Biochemist: Which surface of the dog allergen Can f 1 does this 75-residue minibinder cover?

The target sequence is MKTLLLTIGFSLIAILQAQDTPALGKDTVAVSGKWYLKAMTADQEVPEKPDSVTPMILKAQKGGNLEAKITMLTNGQCQNITVVLHKTSEPGKYTAYEGQRVVFIQPSPVRDHYILYCEGELHGRQIRMAKLLGRDPEQSQEALEDFREFSRAKGLNQEILELAQSETCSPGGQ

The starting binder is SSAAERALRRRLRALVREVHAKHGLSDALAEYFIDHIVDNPDIDAEDLEAFIRILEDATADEARHALAAVIYKFG

A model of the two together, with the target as the first chain:
Amino acid sequence: MKTLLLTIGFSLIAILQAQDTPALGKDTVAVSGKWYLKAMTADQEVPEKPDSVTPMILKAQKGGNLEAKITMLTNGQCQNITVVLHKTSEPGKYTAYEGQRVVFIQPSPVRDHYILYCEGELHGRQIRMAKLLGRDPEQSQEALEDFREFSRAKGLNQEILELAQSETCSPGGQ
Amino acid sequence: SSAAERALRRRLRALVREVHAKHGLSDALAEYFIDHIVDNPDIDAEDLEAFIRILEDATADEARHALAAVIYKFG
């Protein structure tokens, strides 16, 4: 009658997220909407930091995939660029770039913030990045502190790059 | 079509190199954009065309911002 408990043990990694379970399968709708890219860090020197960044839109798709819509300014006009994050069997884990990039999405303990943690290898170059997303354009020192702790635990660069927000090409809703 | 997408990727790659040389952008910035956008099969034809439009007549500042913003958002 308790034989099934041993099988559950094999899925411990998938079960460990049960603490404060973000339930990203169900919470894909909760992650939808407009997000400000507040901060980032990586284990490699990233190229020149932009003066500011525009917000992005995450949109839950039927079947659990996530669409990321990013707006760029060109010749005074705003252009949208779309990336699809493909769901996996692991909650909160997505793939992009035909599986060459893995993205982990988890809520911050600070309300209205999420952390995106990306791993991958491209052309022999190891890339690991963490990004802090927030609903509010203003910085939250509590969220930044939590993000620094996350980054430290992952062994990422402790020089967190804080990003200024621009509303010039703020993604339009529907 | 696959042939149309390959042509767009070739055009965009050439344009990034032209912009890089013309405006003195960093090698790291240009290489990163090529790896993550130009050679990324998840980027479709409409997005490739958008990047071409962004870069075709860009000033140095516009090119730098466009290339860098993509890296910080897509990386």

Structural biologist: The region in question is a set of beta strands and adjoining loops, mixing hydrophobic and polar side chains. Every structure and change in binding here is predicted, not measured.

Biochemist: Does Ala28Val, in helix 2, make the binder stickier?

Structural biologist: The starting design has no reliable placement on the target, so Ala28 has no assignable partners. The variant is predicted to be about equally sticky, and its placement is also uncertain. The start remains the current lead.

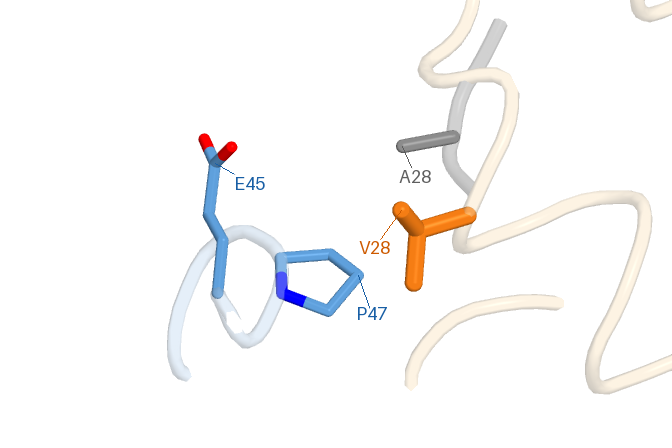
Ala28Val near target Glu45 and Pro47, with the old side chain gray, the new one orange and target residues blue. The close-ups each come from a single predicted structure, whose polar contacts are dashed; a bond that most other predictions lack is treated as absent in the text.

Biochemist: Which binds more strongly, the current lead or Ile43Glu/Gly75Tyr?

Structural biologist: Both positions lie in loops, with unknown contacts. The lead is predicted to bind more strongly. The variant cannot be placed reliably either, so contacts offer no explanation.

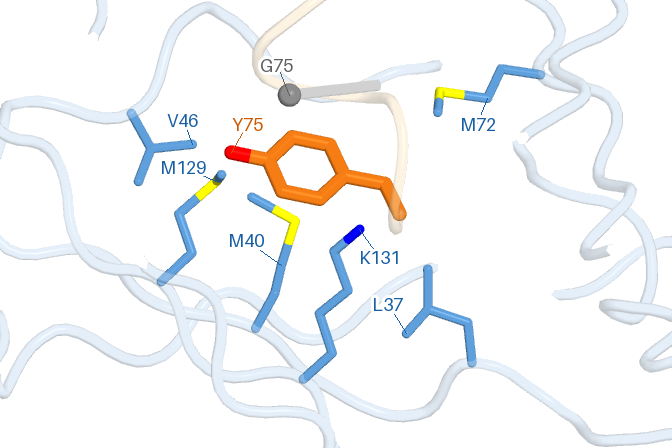
Gly75Tyr near target Leu37, Met40 and Met129, with the old binder overlaid on the new pose.

Biochemist: How should Ile54Thr, in helix 3, be ranked?

Structural biologist: Ile54 likewise has no dependable contacts, and the variant is computed to be level with the lead. The smaller, polar side chain leaves the docking unresolved and is not kept.

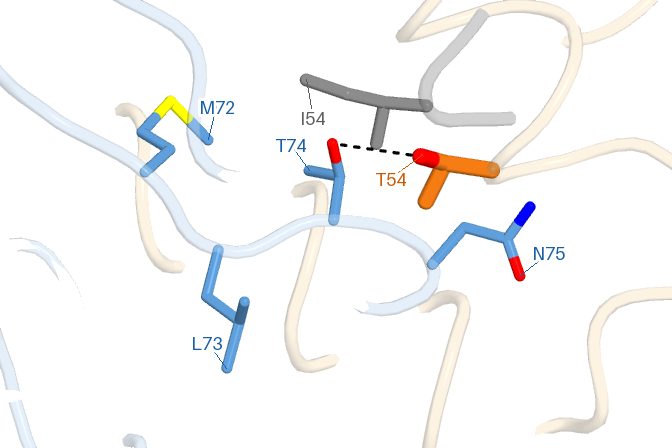
Ile54Thr near target Met72, Thr74 and Asn75.

Biochemist: Is Tyr72Ile/Lys73Gln, in helix 4, likely to strengthen binding?

Structural biologist: Neither original residue has defined partners. Yes, predicted binding improves greatly, and this becomes the current lead. The binder now settles into place, with Ile72 against target Met40, Val46 and Pro50. Gln73 rests on target Val53 and Ile70, hydrogen-bonds to the Thr54 backbone, and bonds to Lys131 through its own backbone. A neutral amide may suit that partly hydrophobic site better than a charge, but this pair alone cannot assign credit.

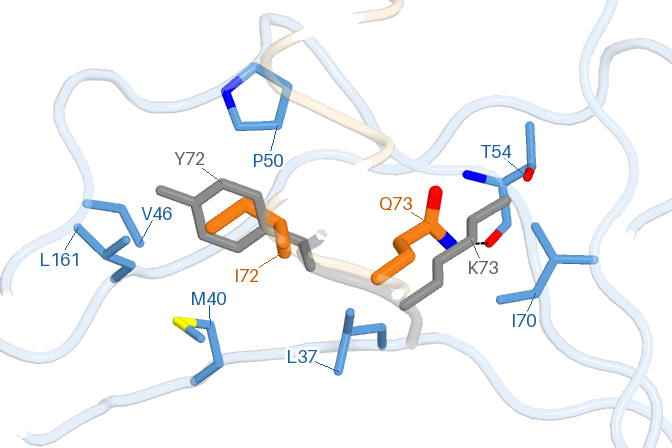
Tyr72Ile/Lys73Gln among target Met40, Val46, Pro50, Thr54 and Ile70.

Biochemist: Does His65Arg, in the same helix, make it stickier?

Structural biologist: His65 only grazes target Pro50, Asp51 and Ser52. No, the variant is modelled as less sticky. Arginine just brushes Asp51, while the binder's neighbouring Arg64 loses salt bridges to target Glu48 and Asp51. Perhaps a second long cation disturbs the first.

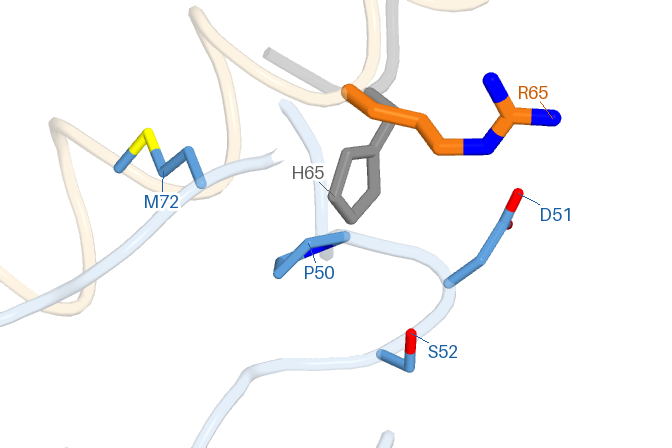
His65Arg near target Pro50, Asp51 and Ser52.

Biochemist: Rank His36Tyr, in helix 2, against the lead. Which is stronger?

Structural biologist: His36 hydrogen-bonds to target Gln44 and lies against Leu122. The two designs look equivalent in the prediction, so histidine stays. Tyrosine leans on target Arg101 instead, while binder Tyr32 and Asp35 take over contact with Leu122. Gains and losses plausibly cancel.

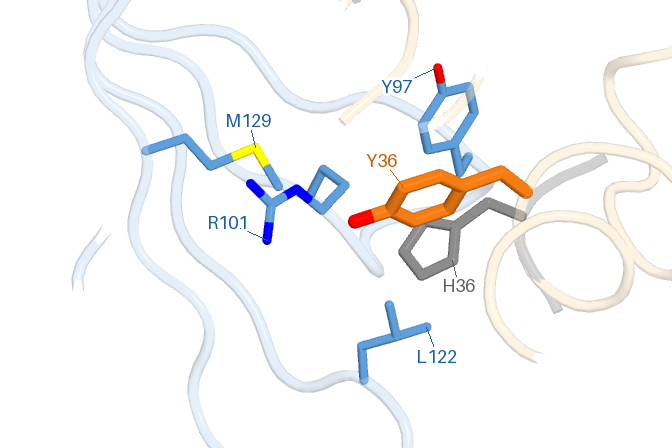
His36Tyr near target Tyr97, Arg101 and Leu122, with the old binder overlaid on the new pose.

Biochemist: Where does Ala58Tyr rank?

Structural biologist: This loop alanine lightly touches target Asn75. The variant falls far below the lead in predicted binding and loses any reliable placement. There may be no room for an aromatic ring here.

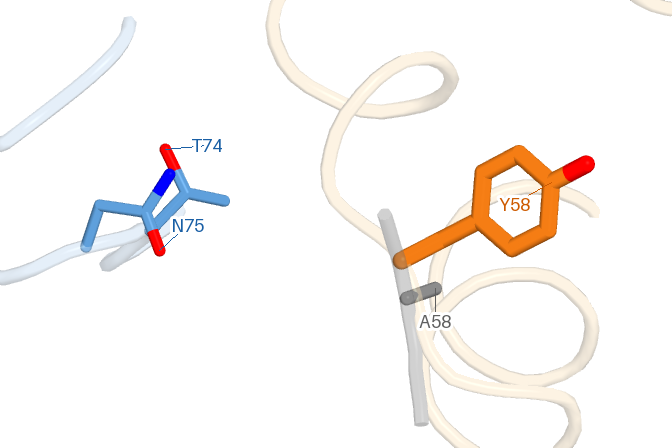
Ala58Tyr beside target Thr74 and Asn75.

Biochemist: Is Ile54Val/Gln73Lys likely to strengthen binding?

Structural biologist: Ile54 sits on target Met72, Thr74 and Gln79, and Gln73 has its bonds to target Thr54 and Lys131. No, the pair is expected to weaken binding. Valine keeps the same partners, whereas lysine retains only target Ile70 and loses both hydrogen bonds. That casts suspicion on lysine, though the substitutions are not separated.

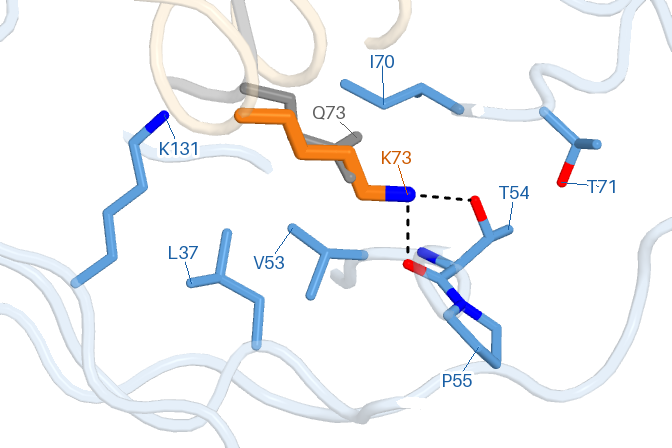
Gln73Lys among target Val53, Thr54, Ile70 and Lys131.

Biochemist: Does Arg53His, in helix 3, make the binder stickier?

Structural biologist: Arg53 hydrogen-bonds to target Gln79. No, predicted stickiness is about equal, and arginine stays. Histidine scarcely reaches target Thr74 and Gln79, suggesting that the bond is dispensable or is offset by a new one between binder Ser26 and target Glu48.

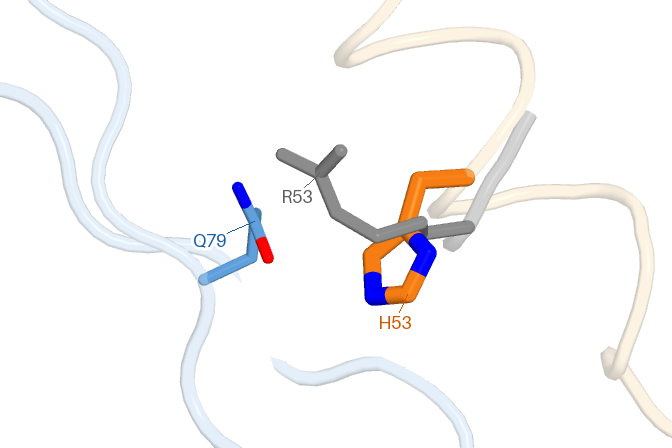
Arg53His beside target Gln79.

Biochemist: Which binds more strongly, Gln73Asp or the lead?

Structural biologist: Gln73 spans target Val53, Thr54, Ile70 and Lys131. The lead is computed to be stronger. Aspartate keeps the last two partners but loses Val53 and the bond to Thr54. It is probably too short, and cannot donate a hydrogen bond as an amide can. Neither charge tried here seems to match glutamine.

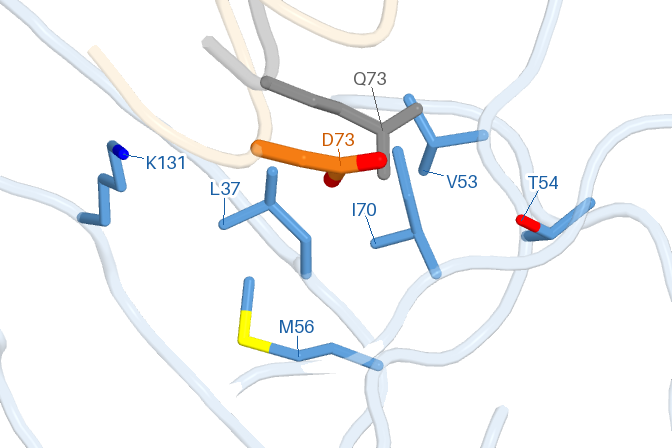
Gln73Asp among target Val53, Thr54, Ile70 and Lys131.

Biochemist: How should Leu29Tyr/Ala68Met be ranked?

Structural biologist: Leu29, in helix 2, touches target Glu48, and Ala68, in helix 4, touches target Pro50. The prediction puts the variant below the lead. Tyrosine reaches target Gln44, Glu45, Pro47 and Met129, methionine also meets Pro47, and the binder shifts. Added bulk may push it out of register with this loop, though either substitution could be responsible.

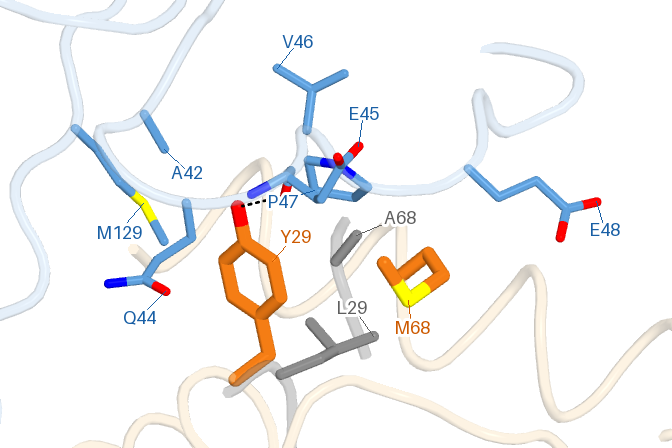
Leu29Tyr/Ala68Met near target Gln44, Glu45, Pro47 and Glu48, with the old binder overlaid on the new pose.

Biochemist: Is Phe51Leu, in helix 3, likely to strengthen binding?

Structural biologist: Phe51 rests against target Ile81. Yes, the predicted gain is large, making this the current lead. Leucine touches the same residue, so local contacts do not explain it. Elsewhere, binder Leu29 gains target Pro47 and binder His36 bonds to target Arg101, while some other contacts disappear. A smaller hydrophobic side chain may let the helices seat better.

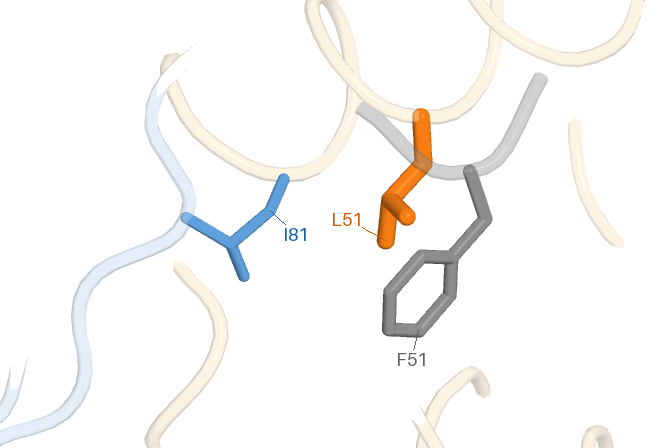
Phe51Leu beside target Ile81.

Biochemist: Does Ile72Tyr, restoring the starting residue, make it stickier?

Structural biologist: Ile72 now contacts target Met40, Val46, Pro50 and Leu163. Yes, the variant is modelled as stickier and takes the lead. Tyrosine lies against target Met40, Glu48, Lys49, Pro50 and Leu161, and hydrogen-bonds to the backbones of Pro47 and Lys49. Its ring seems to fill the site while its hydroxyl holds the loop. This also suggests that Gln73 drives the earlier paired gain.

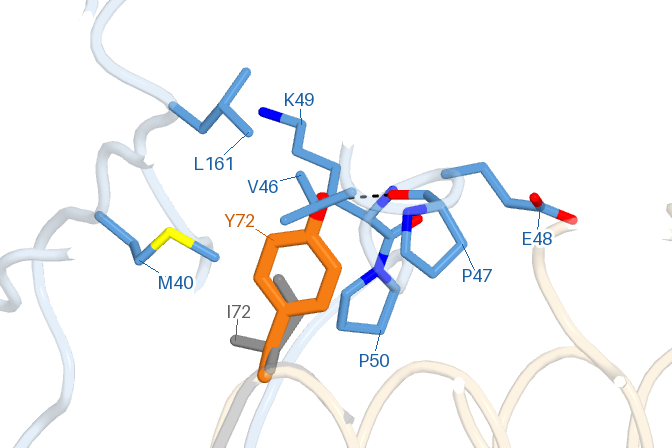
Ile72Tyr among target Met40, Pro47, Lys49, Pro50 and Leu161.

Biochemist: Which is stronger, the lead or Phe74Leu, in helix 4?

Structural biologist: Phe74 covers target Met56, Ala68, Lys69, Ile70, Ile81 and Val83. Neither is predicted to be stronger, so phenylalanine stays. Leucine gives up Met56 and Lys69 but apparently covers enough of this hydrophobic patch.

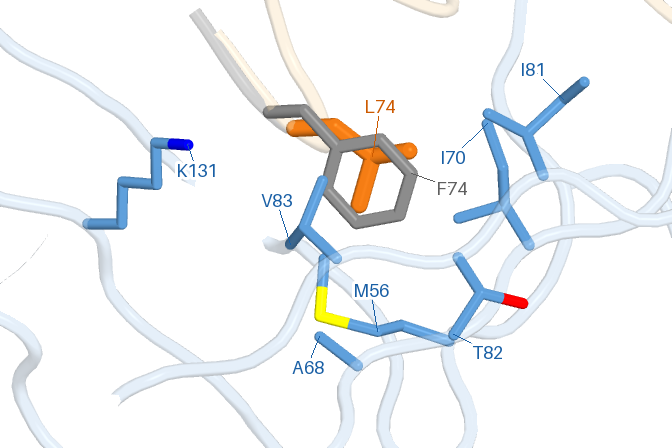
Phe74Leu among target Met56, Ala68, Ile70, Ile81 and Val83.

Biochemist: Where does Asp47Ser, in helix 3, rank?

Structural biologist: Asp47 touches target Ile81 and Thr82 and hydrogen-bonds to the latter's backbone. The variant ranks above the lead in predicted binding and is kept. Serine preserves that bond and the Ile81 contact. Nearby, binder Asp42 gains a hydrogen bond to target His86, and binder Ile43 meets target Val83. A small, neutral residue may let the preceding loop approach more closely.

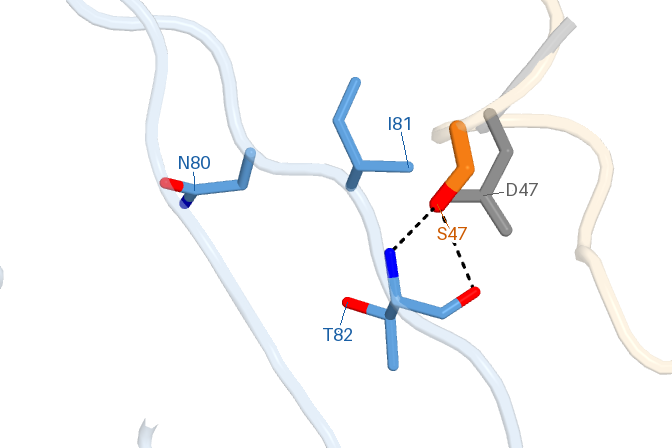
Asp47Ser beside target Asn80, Ile81 and Thr82.

Biochemist: Which design is best overall?

Structural biologist: The one carrying Asp47Ser/Phe51Leu/Lys73Gln. It is predicted to bind far better than the start, with a confidently modelled interface.

Its sequence is SSAAERALRRRLRALVREVHAKHGLSDALAEYFIDHIVDNPDIDAESLEALIRILEDATADEARHALAAVIYQFG

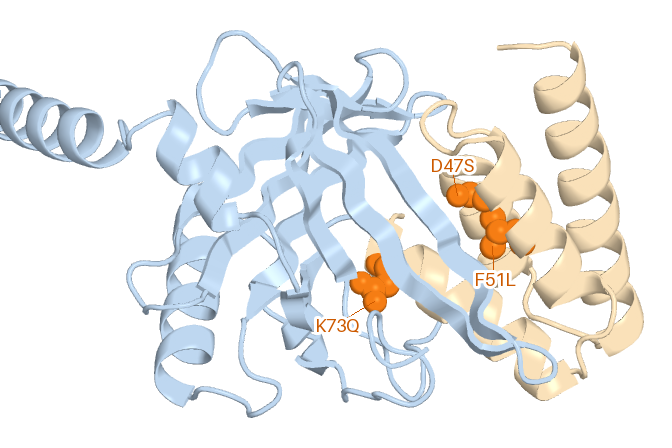
The final complex, with the target pale blue, the binder pale orange and the side chains of Asp47Ser/Phe51Leu/Lys73Gln as orange spheres.

Biochemist: So what does this target want from a binder?

Structural biologist: The predictions favor an anchor at the end of helix 4: tyrosine at 72 to pack against and hydrogen-bond with the target's Pro47 to Pro50 loop, neutral glutamine at 73 to reach the target's Thr54 backbone, and phenylalanine or leucine at 74 to cover the hydrophobic strands. In helix 3, they prefer serine at 47 and leucine at 51 beside target Ile81. Binder Tyr32, Ile54 and Arg64 supply supporting contacts, while positions 36 and 53 tolerate the replacements tried.

They disfavor a charge at binder position 73, arginine at 65, tyrosine at 58, and added bulk at 29 and 68 together.